The target is sperm-specific class P protein 16, from Rhabditida: MSLTADPPACTVPAAGGSSTHKLVNGGADKLIFKIKSSNNNEYRIVPVFGFVDPSGSKDVVITRTAGAPKEDKLVVHFAPAPADATDAQAAFAAVTPAGTVTIPMSATA

The starting binder is an antibody Fv: VH: QVQLVQSGAEVKKPGASVKVSCKGSGYTFTDEYMHWVRQAPGQRLEWIGEIDPGDGYTKYNQKFKGRVTLTVDISASTAYMELSSLRSEDTAVYYCARQEDDVHYQRIDIWGQGTLVTVSS VL: DVVMTQSPLSLPVTPGEPASISCRSSQSVTSGFGYSYLNWYLQKPGQSPQLLIYGASNRASGVPDRFSGSGSGTDFTLKISRVEAEDVGVYYCMQDYGYPPTFGQGTKVEIK

Folding the sequences together gives this model.
């Protein structure tokens, strides 16, 4: 099972901006995910939880507010989706993560 | 049930090192940052540093000037704090504490029971 | 470092009466998204700190609704609408917006 990000890295102005990334499921299993940021102070991510259908993708929007330029990361934790799950946040609490995708985040001056 | 259990009290001489352990249970250990905080007698709480157990990334309070090292053993779900070149002012209760990220709203919510480290000549 | 200043430092209370604790930061702990990185902890005698309030105003799980938090920027308040005997201990505000995270001096609440 695999999940990848396209584009694989996020670059936004330190003064603020946004970047859209596709989480691409290259496998046959429906995936559930949770996204964790190293910098919740300057970044917001939508959605934080979700599903990616087999051979499908899901858009994730990364938004930055003003702050000092620095390097950060997002880590997408993913696993096979539980059968019959419809609420990704509730369902993720009971799964064991099977893999991760890391998206480096650079804020430029 | 989320729980952090720390190693027992330590008595050390100045110049020695101490390594405190913190075993996490009831959650996925690699998903949440682990913080270390200390409290000297009668003093306010003081943040020491944090570690991401997923990749070992650390950040430290400059006050410790490279005397502290945070590590994890993922297979044992255990975090460690090592403080070297101990001084009498390092006498304190040392806590581990978990940071939960809940939909962008981070919070340090679960604390270990604390480990008393006494540094005396 | 962001300096957190609490007042009062000692707060004797009569059970059933309201209590109010102030916390002021030396610089803003509110982000461009409007979230205030201001937390309140209670350390009961002989125990580790327990989280009461996060994000200035959100009660942590299991915290009674007699506890409420408010404020933004640099000025924050914790209120207890009716103090109970189990509420005694030292209350700390803490900011986790800037590095290092820092705590206030503490406010000792005790029954008079």
């Amino acid at each position: 099972m695999s999940l990848t990000a396209d584009p694989p890295a996020c670059t936004v102005p330190a003064a603020g901006g946004s970047s859209t990334h596709k989480l691409v499921n290259g496998g046959a299993d429906k995936l559930i995910f949770k996204i964790k940021s190293s910098n919740n102070n300057e970044y917001r991510i939508v959605p934080v939880f979700g599903f990616v259908d087999p051979s499908g993708s899901k858009d994730v929007v990364i938004t930055r507010t003003a702050g000092a330029p620095k390097e950060d990361k997002l880590v997408v934790h993913f696993a096979p989706a539980p059968a019959d799950a419809t609420d990704a946040q509730a369902a993720f609490a009971a799964v064991t993560p099977a893999g991760t995708v890391t998206i480096p985040m650079s804020a430029t001056a | 049930q989320v729980q952090l259990v720390q190693s027992g009290a330590e008595v050390k001489k100045p110049g020695a090192s101490v390594k405190v352990s913190c075993k996490g249970s009831g959650y996925t250990f690699t998903d949440e940052y682990m913080h270390w905080v200390r409290q000297a007698p009668g003093q306010r709480l003081e943040w020491i540093g944090e570690i991401d157990p997923g990749d070992g990334y650390t950040k430290y309070n400059q006050k410790f000037k490279g005397r502290v090292t945070l590590t994890v053993d993922i297979s044992a779900s255990t975090a460690y704090m090592e403080l070297s070149s101990l001084r009498s002012e390092d006498t304190a209760v040392y806590y581990c504490a978990r940071q939960e990220d809940d939909v962008h709203y981070q919070r340090i919510d679960i604390w270990g029971q604390g480990t008393l480290v006494t540094v005396s000549s | 470092d962001v300096v957190m200043t609490q007042s009062p430092l000692s707060l004797p209370v009569t059970p059933g009466e309201p209590a109010s604790i102030s916390c002021r930061s030396s610089q803003s702990v509110t982000s461009g998204f409007g979230y205030s990185y201001l937390n309140w902890y209670l350390q009961k005698p002989g125990q580790s700190p327990q989280l009461l309030i996060y994000g200035a105003s959100n009660r942590a799980s299991g915290v009674p609704d007699r506890f409420s938090g408010s404020g933004s920027g640099t000025d924050f308040t914790l209120k207890i609408s009716r103090v109970e005997a189990e509420d005694v201990g030292v209350y700390y505000c803490m900011q986790d917006y800037g590095y290092p995270p820092t705590f206030g001096q503490g406010t000792k609440v005790e029954i008079k």

The site lies mostly on the target's strands and loops. It offers a group of lysines (K34, K36, K73), two loop asparagines (N40, N41), a surface running across E42 to R44 and T63 to T65, and nonpolar spots such as V48 and P97. Numbering is sequential along each chain.

Nothing here is measured in a lab: the structures are predicted, and each effect is judged by how a model rates the interface. Every round is compared with the parent, the best design so far, which changes only when a variant outranks it.

What happens with F to G at light-chain position 33, where the ring lies across target E42 to R44 and T63 to T65? Predicted affinity falls sharply, and the model can no longer place the antibody reliably. Glycine has no side chain, so the likely cost is the ring's broad packing.

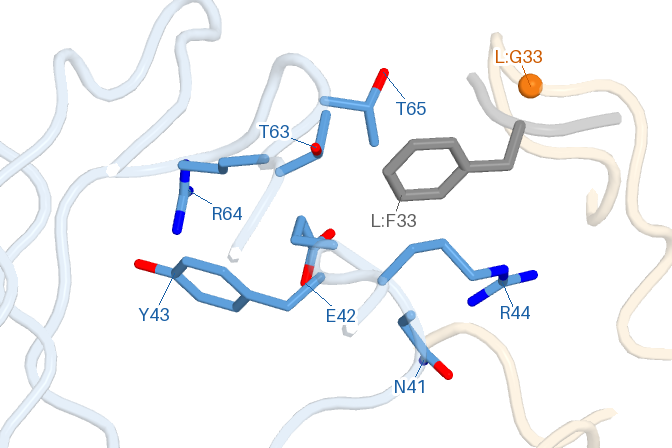
The light-chain F to G swap at position 33 is overlaid on the parent's pose near target E42 to R44 and T63 to T65, with the old residue gray, the new one orange and the target's residues blue. These views use one predicted model apiece and draw its polar contacts as dashes; the text goes by what most predictions agree on, which may be fewer bonds.

How about D to E at heavy-chain position 101, which hydrogen-bonds to target N40? The variant ranks about level with the parent, so aspartate stays. Glutamate only grazes target K36, S37 and N40. Heavy-chain Q106 loses its own bond to N40, while heavy-chain D52 gains a salt bridge to K36, so the changes may cancel.

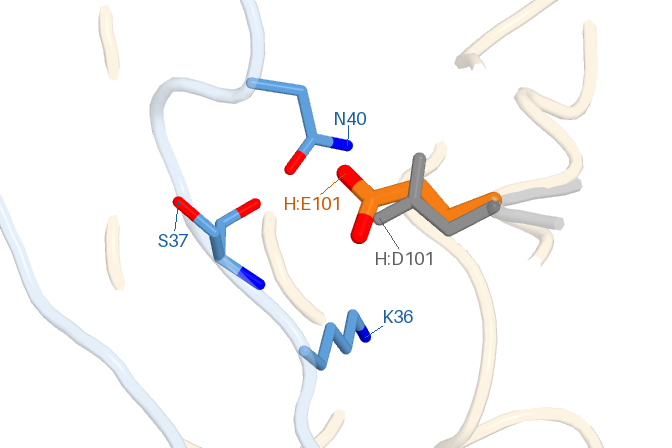
The heavy-chain D to E swap at position 101 is shown with target K36, S37 and N40.

Light-chain D96 just brushes target N41, so what does D to N at position 96 do? It scores below the parent. The new residue's backbone hydrogen-bonds to N41, and other contacts form with target S37 and R44, but heavy-chain H104 lets go of target I45 and V48. That loss may contribute, though the contacts alone don't settle it.

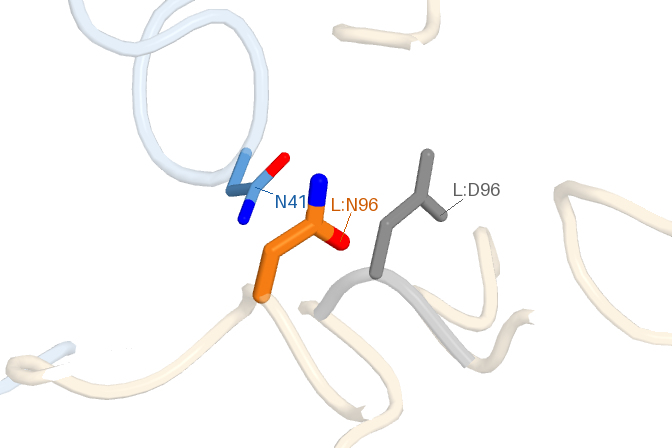
The light-chain D to N swap at position 96 appears beside target N41.

Heavy-chain D55 forms a salt bridge with target K73. What follows from D to E at position 55? The swap is predicted to diminish binding greatly, and no dependable complex emerges. Since the charge is unchanged, the position probably needs aspartate's shorter reach.

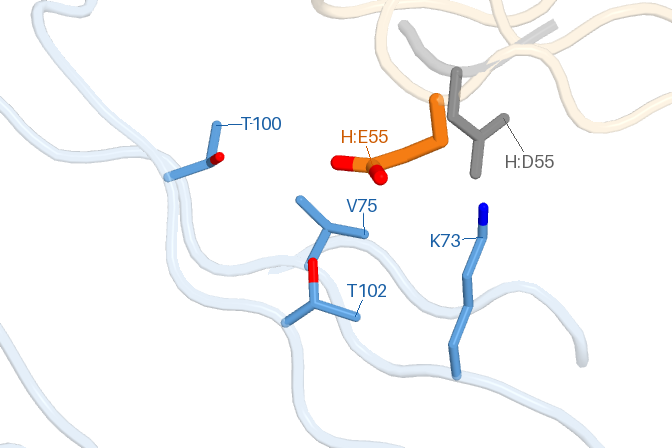
The heavy-chain D to E swap at position 55 is drawn with target K73, V75, T100 and T102.

What about Y to N at light-chain position 37, where tyrosine hydrogen-bonds to target N41 and the N40 backbone, and also rests against N41? Predicted affinity rises, and this variant becomes the parent. Asparagine keeps only the bond to N41, and heavy-chain H104 again loses target I45 and V48. A compact polar group may fit this loop more comfortably, but no new contact explains the gain.

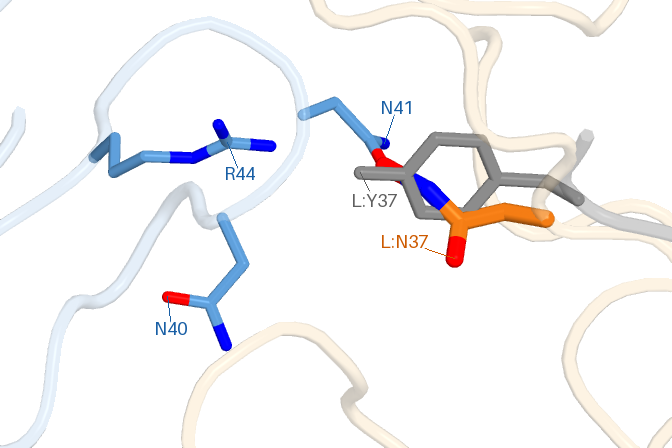
The light-chain Y to N swap at position 37 is shown with target N40, N41 and R44.

In this parent, heavy-chain Y33 leans on target S38. How does Y to F at position 33 fare? Predicted affinity hardly moves, and tyrosine is retained. Phenylalanine sits against target K73, while heavy-chain Q106 slips off target N40. The hydroxyl seems to add little.

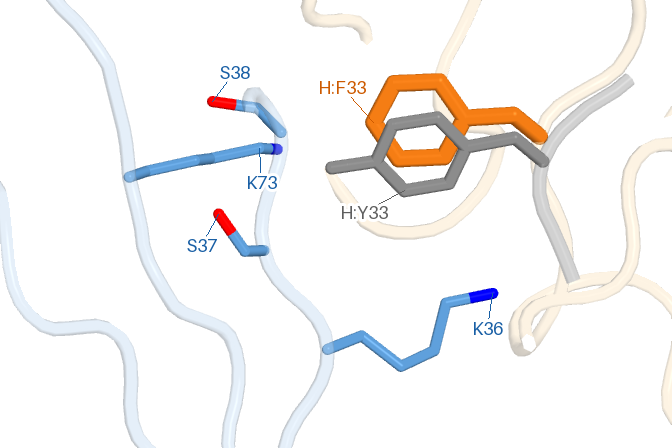
The heavy-chain Y to F swap at position 33 appears with target K36, S37, S38 and K73.

Back at the ring covering target E42 to R44, T63 and T65, what does F to N at light-chain position 33 bring? It ranks far lower, with no trustworthy binding arrangement. A small polar amide apparently cannot stand in for a wide aromatic face.

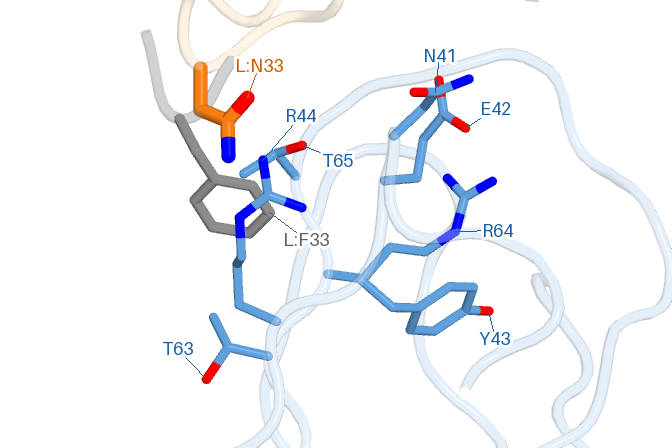
The light-chain F to N swap at position 33 is drawn with target N41 to R44 and T63 to T65.

Heavy-chain D52 lies against target K73 and makes a salt bridge to it. What comes of D to R at position 52? The variant scores far below the parent, and its placement is uncertain. A bulky positive side chain beside lysine would plausibly turn attraction into repulsion.

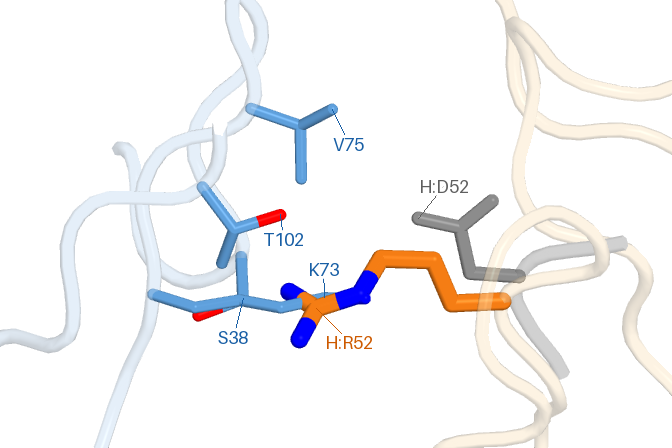
The heavy-chain D to R swap at position 52 is overlaid on the parent's pose near target S38, K73, V75 and T102.

And S to R at light-chain position 31, where serine makes only glancing contact with target N41? Predicted affinity falls steeply, and the model settles on no convincing complex. Arginine may crowd the loop that carries light-chain F33, though there are no reliable contacts to confirm this.

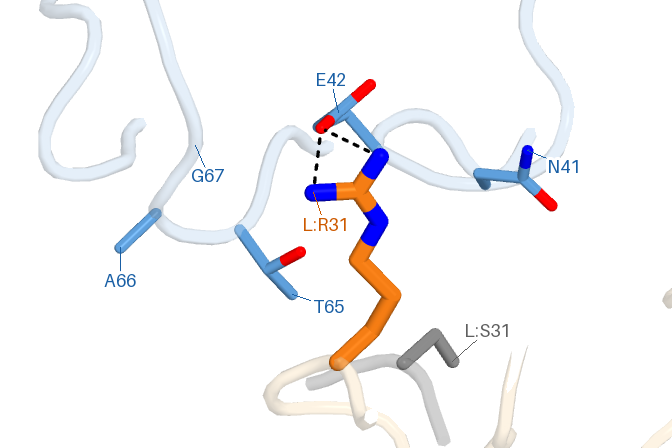
The light-chain S to R swap at position 31 is shown with target N41, E42 and T65.

Heavy-chain D31 hydrogen-bonds to target H77, bonds through its backbone to target K36, and touches target P97. Where does D to V at position 31 land? It ranks far higher and becomes the parent. Valine nestles against target K34, K36 and H77, while new hydrogen bonds join heavy-chain T28 to the target's V95 backbone and heavy-chain D101 to target N40. Lysines have long hydrocarbon stems, which may explain why a nonpolar residue suits this positively charged patch.

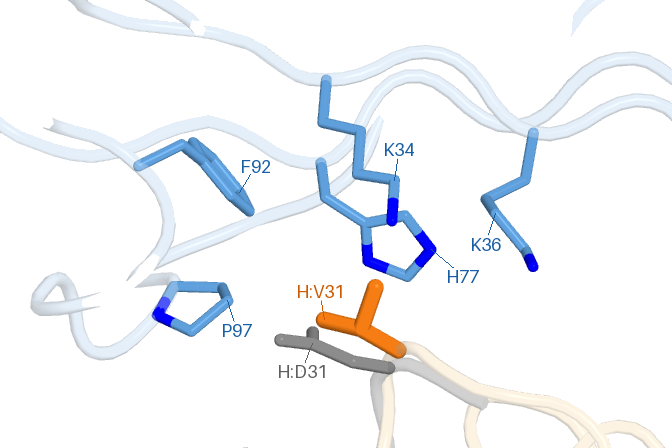
The heavy-chain D to V swap at position 31 appears with target K34, K36, H77 and P97.

What if a round pairs two heavy-chain swaps, T to I at position 28 and E to Y at position 32? The threonine bonds to the target's V95 backbone and touches P97, while the glutamate forms salt bridges with target K34 and K36. The pair scores below the parent.

Isoleucine meets target F92 and P97 but gives up the hydrogen bond, and tyrosine scarcely reaches the lysines. Other heavy-chain contacts reshuffle around target K36. The lost salt bridges are a plausible cause, but neither swap is tested alone.

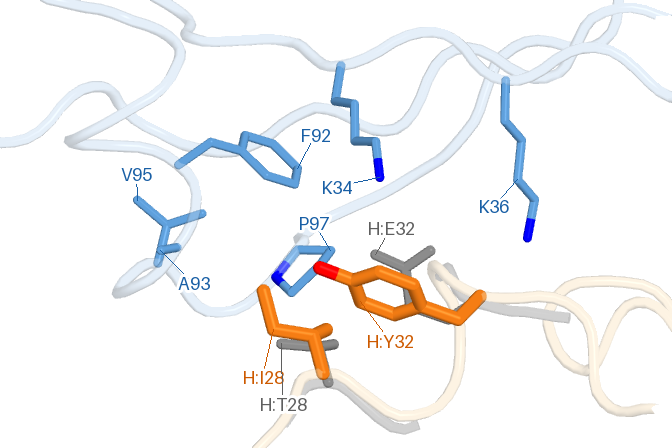
The heavy-chain swaps T to I at position 28 and E to Y at position 32 are drawn with target K34, K36, F92, V95 and P97.

Heavy-chain V103 skims target V48 and Q89, so how does V to D at position 103 compare? It is roughly a tie, and valine remains. Aspartate presses against V48 and hydrogen-bonds to its backbone, perhaps offsetting the bond that heavy-chain D101 loses to target N40.

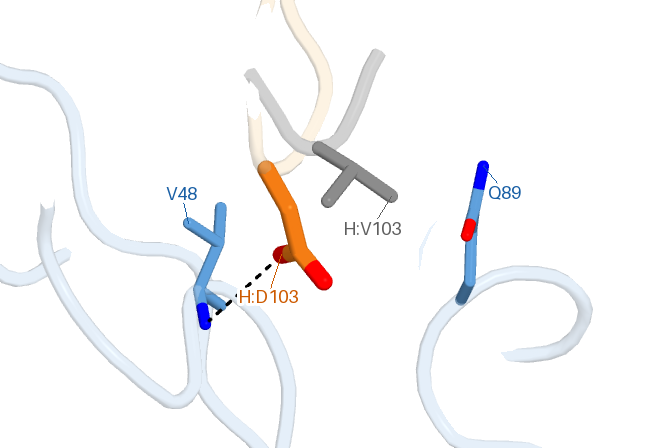
The heavy-chain V to D swap at position 103 is shown with target V48 and Q89.

What results from combining D to W at heavy-chain position 101 with F to L at light-chain position 33? The aspartate has a salt bridge to target K36 and a hydrogen bond to N40, and the ring spans target E42 to R44 and T63 to T65. Together, the swaps are predicted to diminish binding severely.

Tryptophan rests on target N40 and V48 without either polar link, leucine reaches only target R44 and T65, and heavy-chain V31 loses its packing with target K36. Leucine's smaller footprint fits the earlier rounds at that position, but either swap could drive the drop.

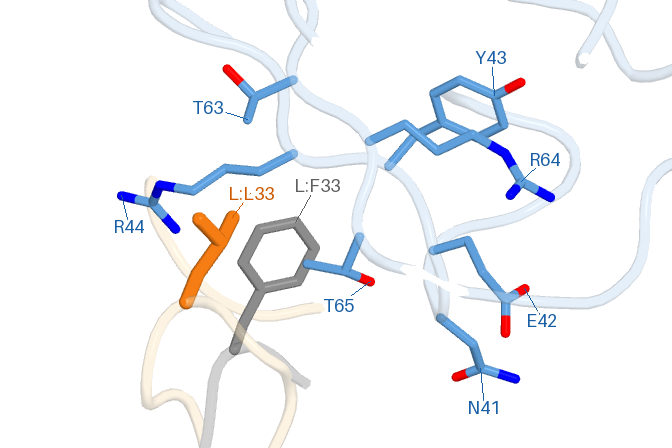
The light-chain F to L swap at position 33 appears with target N41 to R44 and T63 to T65.

What about D to Q at heavy-chain position 102 together with Y to E at light-chain position 99, where neither old residue touches the target consistently? The pair is predicted to boost binding, and both swaps are kept.

Glutamine hydrogen-bonds to target Q89, and glutamate just reaches target K70. Heavy-chain V103 now settles onto target V48 and F49, and the heavy-chain V31 backbone bonds to target K36. The added contacts and an acid near a lysine may both help, but their shares can't be separated.

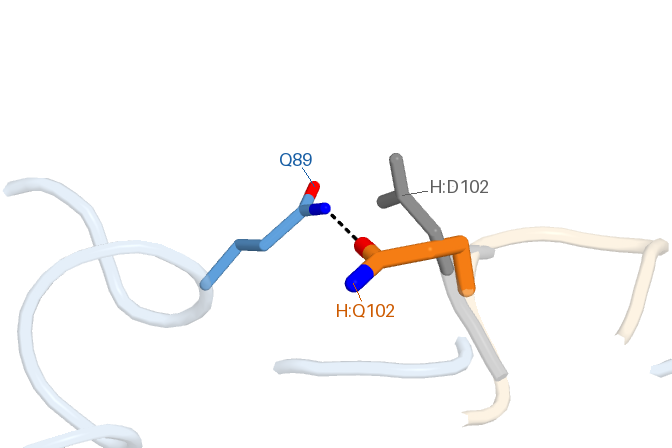
The heavy-chain D to Q swap at position 102 is drawn beside target Q89.

That variant is the best overall and ranks far higher than the start. It carries heavy-chain V31 and Q102 with light-chain N37 and E99: VH: QVQLVQSGAEVKKPGASVKVSCKGSGYTFTVEYMHWVRQAPGQRLEWIGEIDPGDGYTKYNQKFKGRVTLTVDISASTAYMELSSLRSEDTAVYYCARQEDQVHYQRIDIWGQGTLVTVSS VL: DVVMTQSPLSLPVTPGEPASISCRSSQSVTSGFGYSNLNWYLQKPGQSPQLLIYGASNRASGVPDRFSGSGSGTDFTLKISRVEAEDVGVYYCMQDYGEPPTFGQGTKVEIK

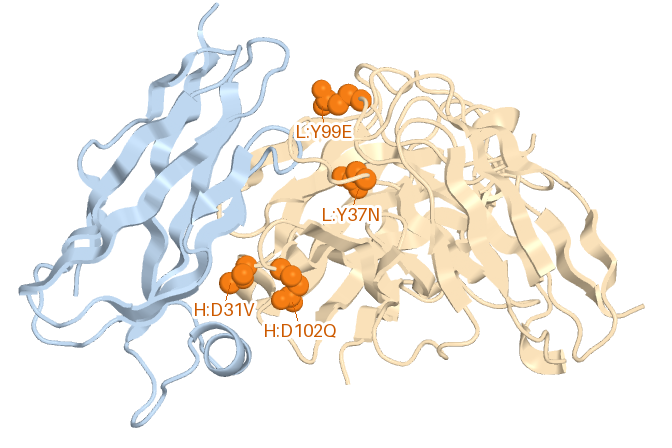
The whole final complex shows the target in pale blue and the binder in pale orange, with side chains that differ from the start as orange spheres.

On the light-chain side, the predictions favor a broad aromatic ring at position 33, spread over the surface around target R44 and T65. Beside target N41, they prefer asparagine to tyrosine at light-chain position 37, along with the original S31 and D96.

On the heavy-chain side, they favor short acids at positions 52 and 55 facing target K73, and a compact nonpolar residue at 31 against target K34 and H77. Acids at heavy-chain 32 and 101 complement target K34 and K36, though the case for keeping those charges rests on paired swaps. Heavy-chain Q102 and light-chain E99 are likewise supported only as a pair.

The modelled interface tolerates phenylalanine at heavy-chain 33, glutamate at 101 and aspartate at 103. The moves to avoid are shrinking light-chain F33, lengthening heavy-chain D55, and putting arginine at heavy-chain 52 or light-chain 31.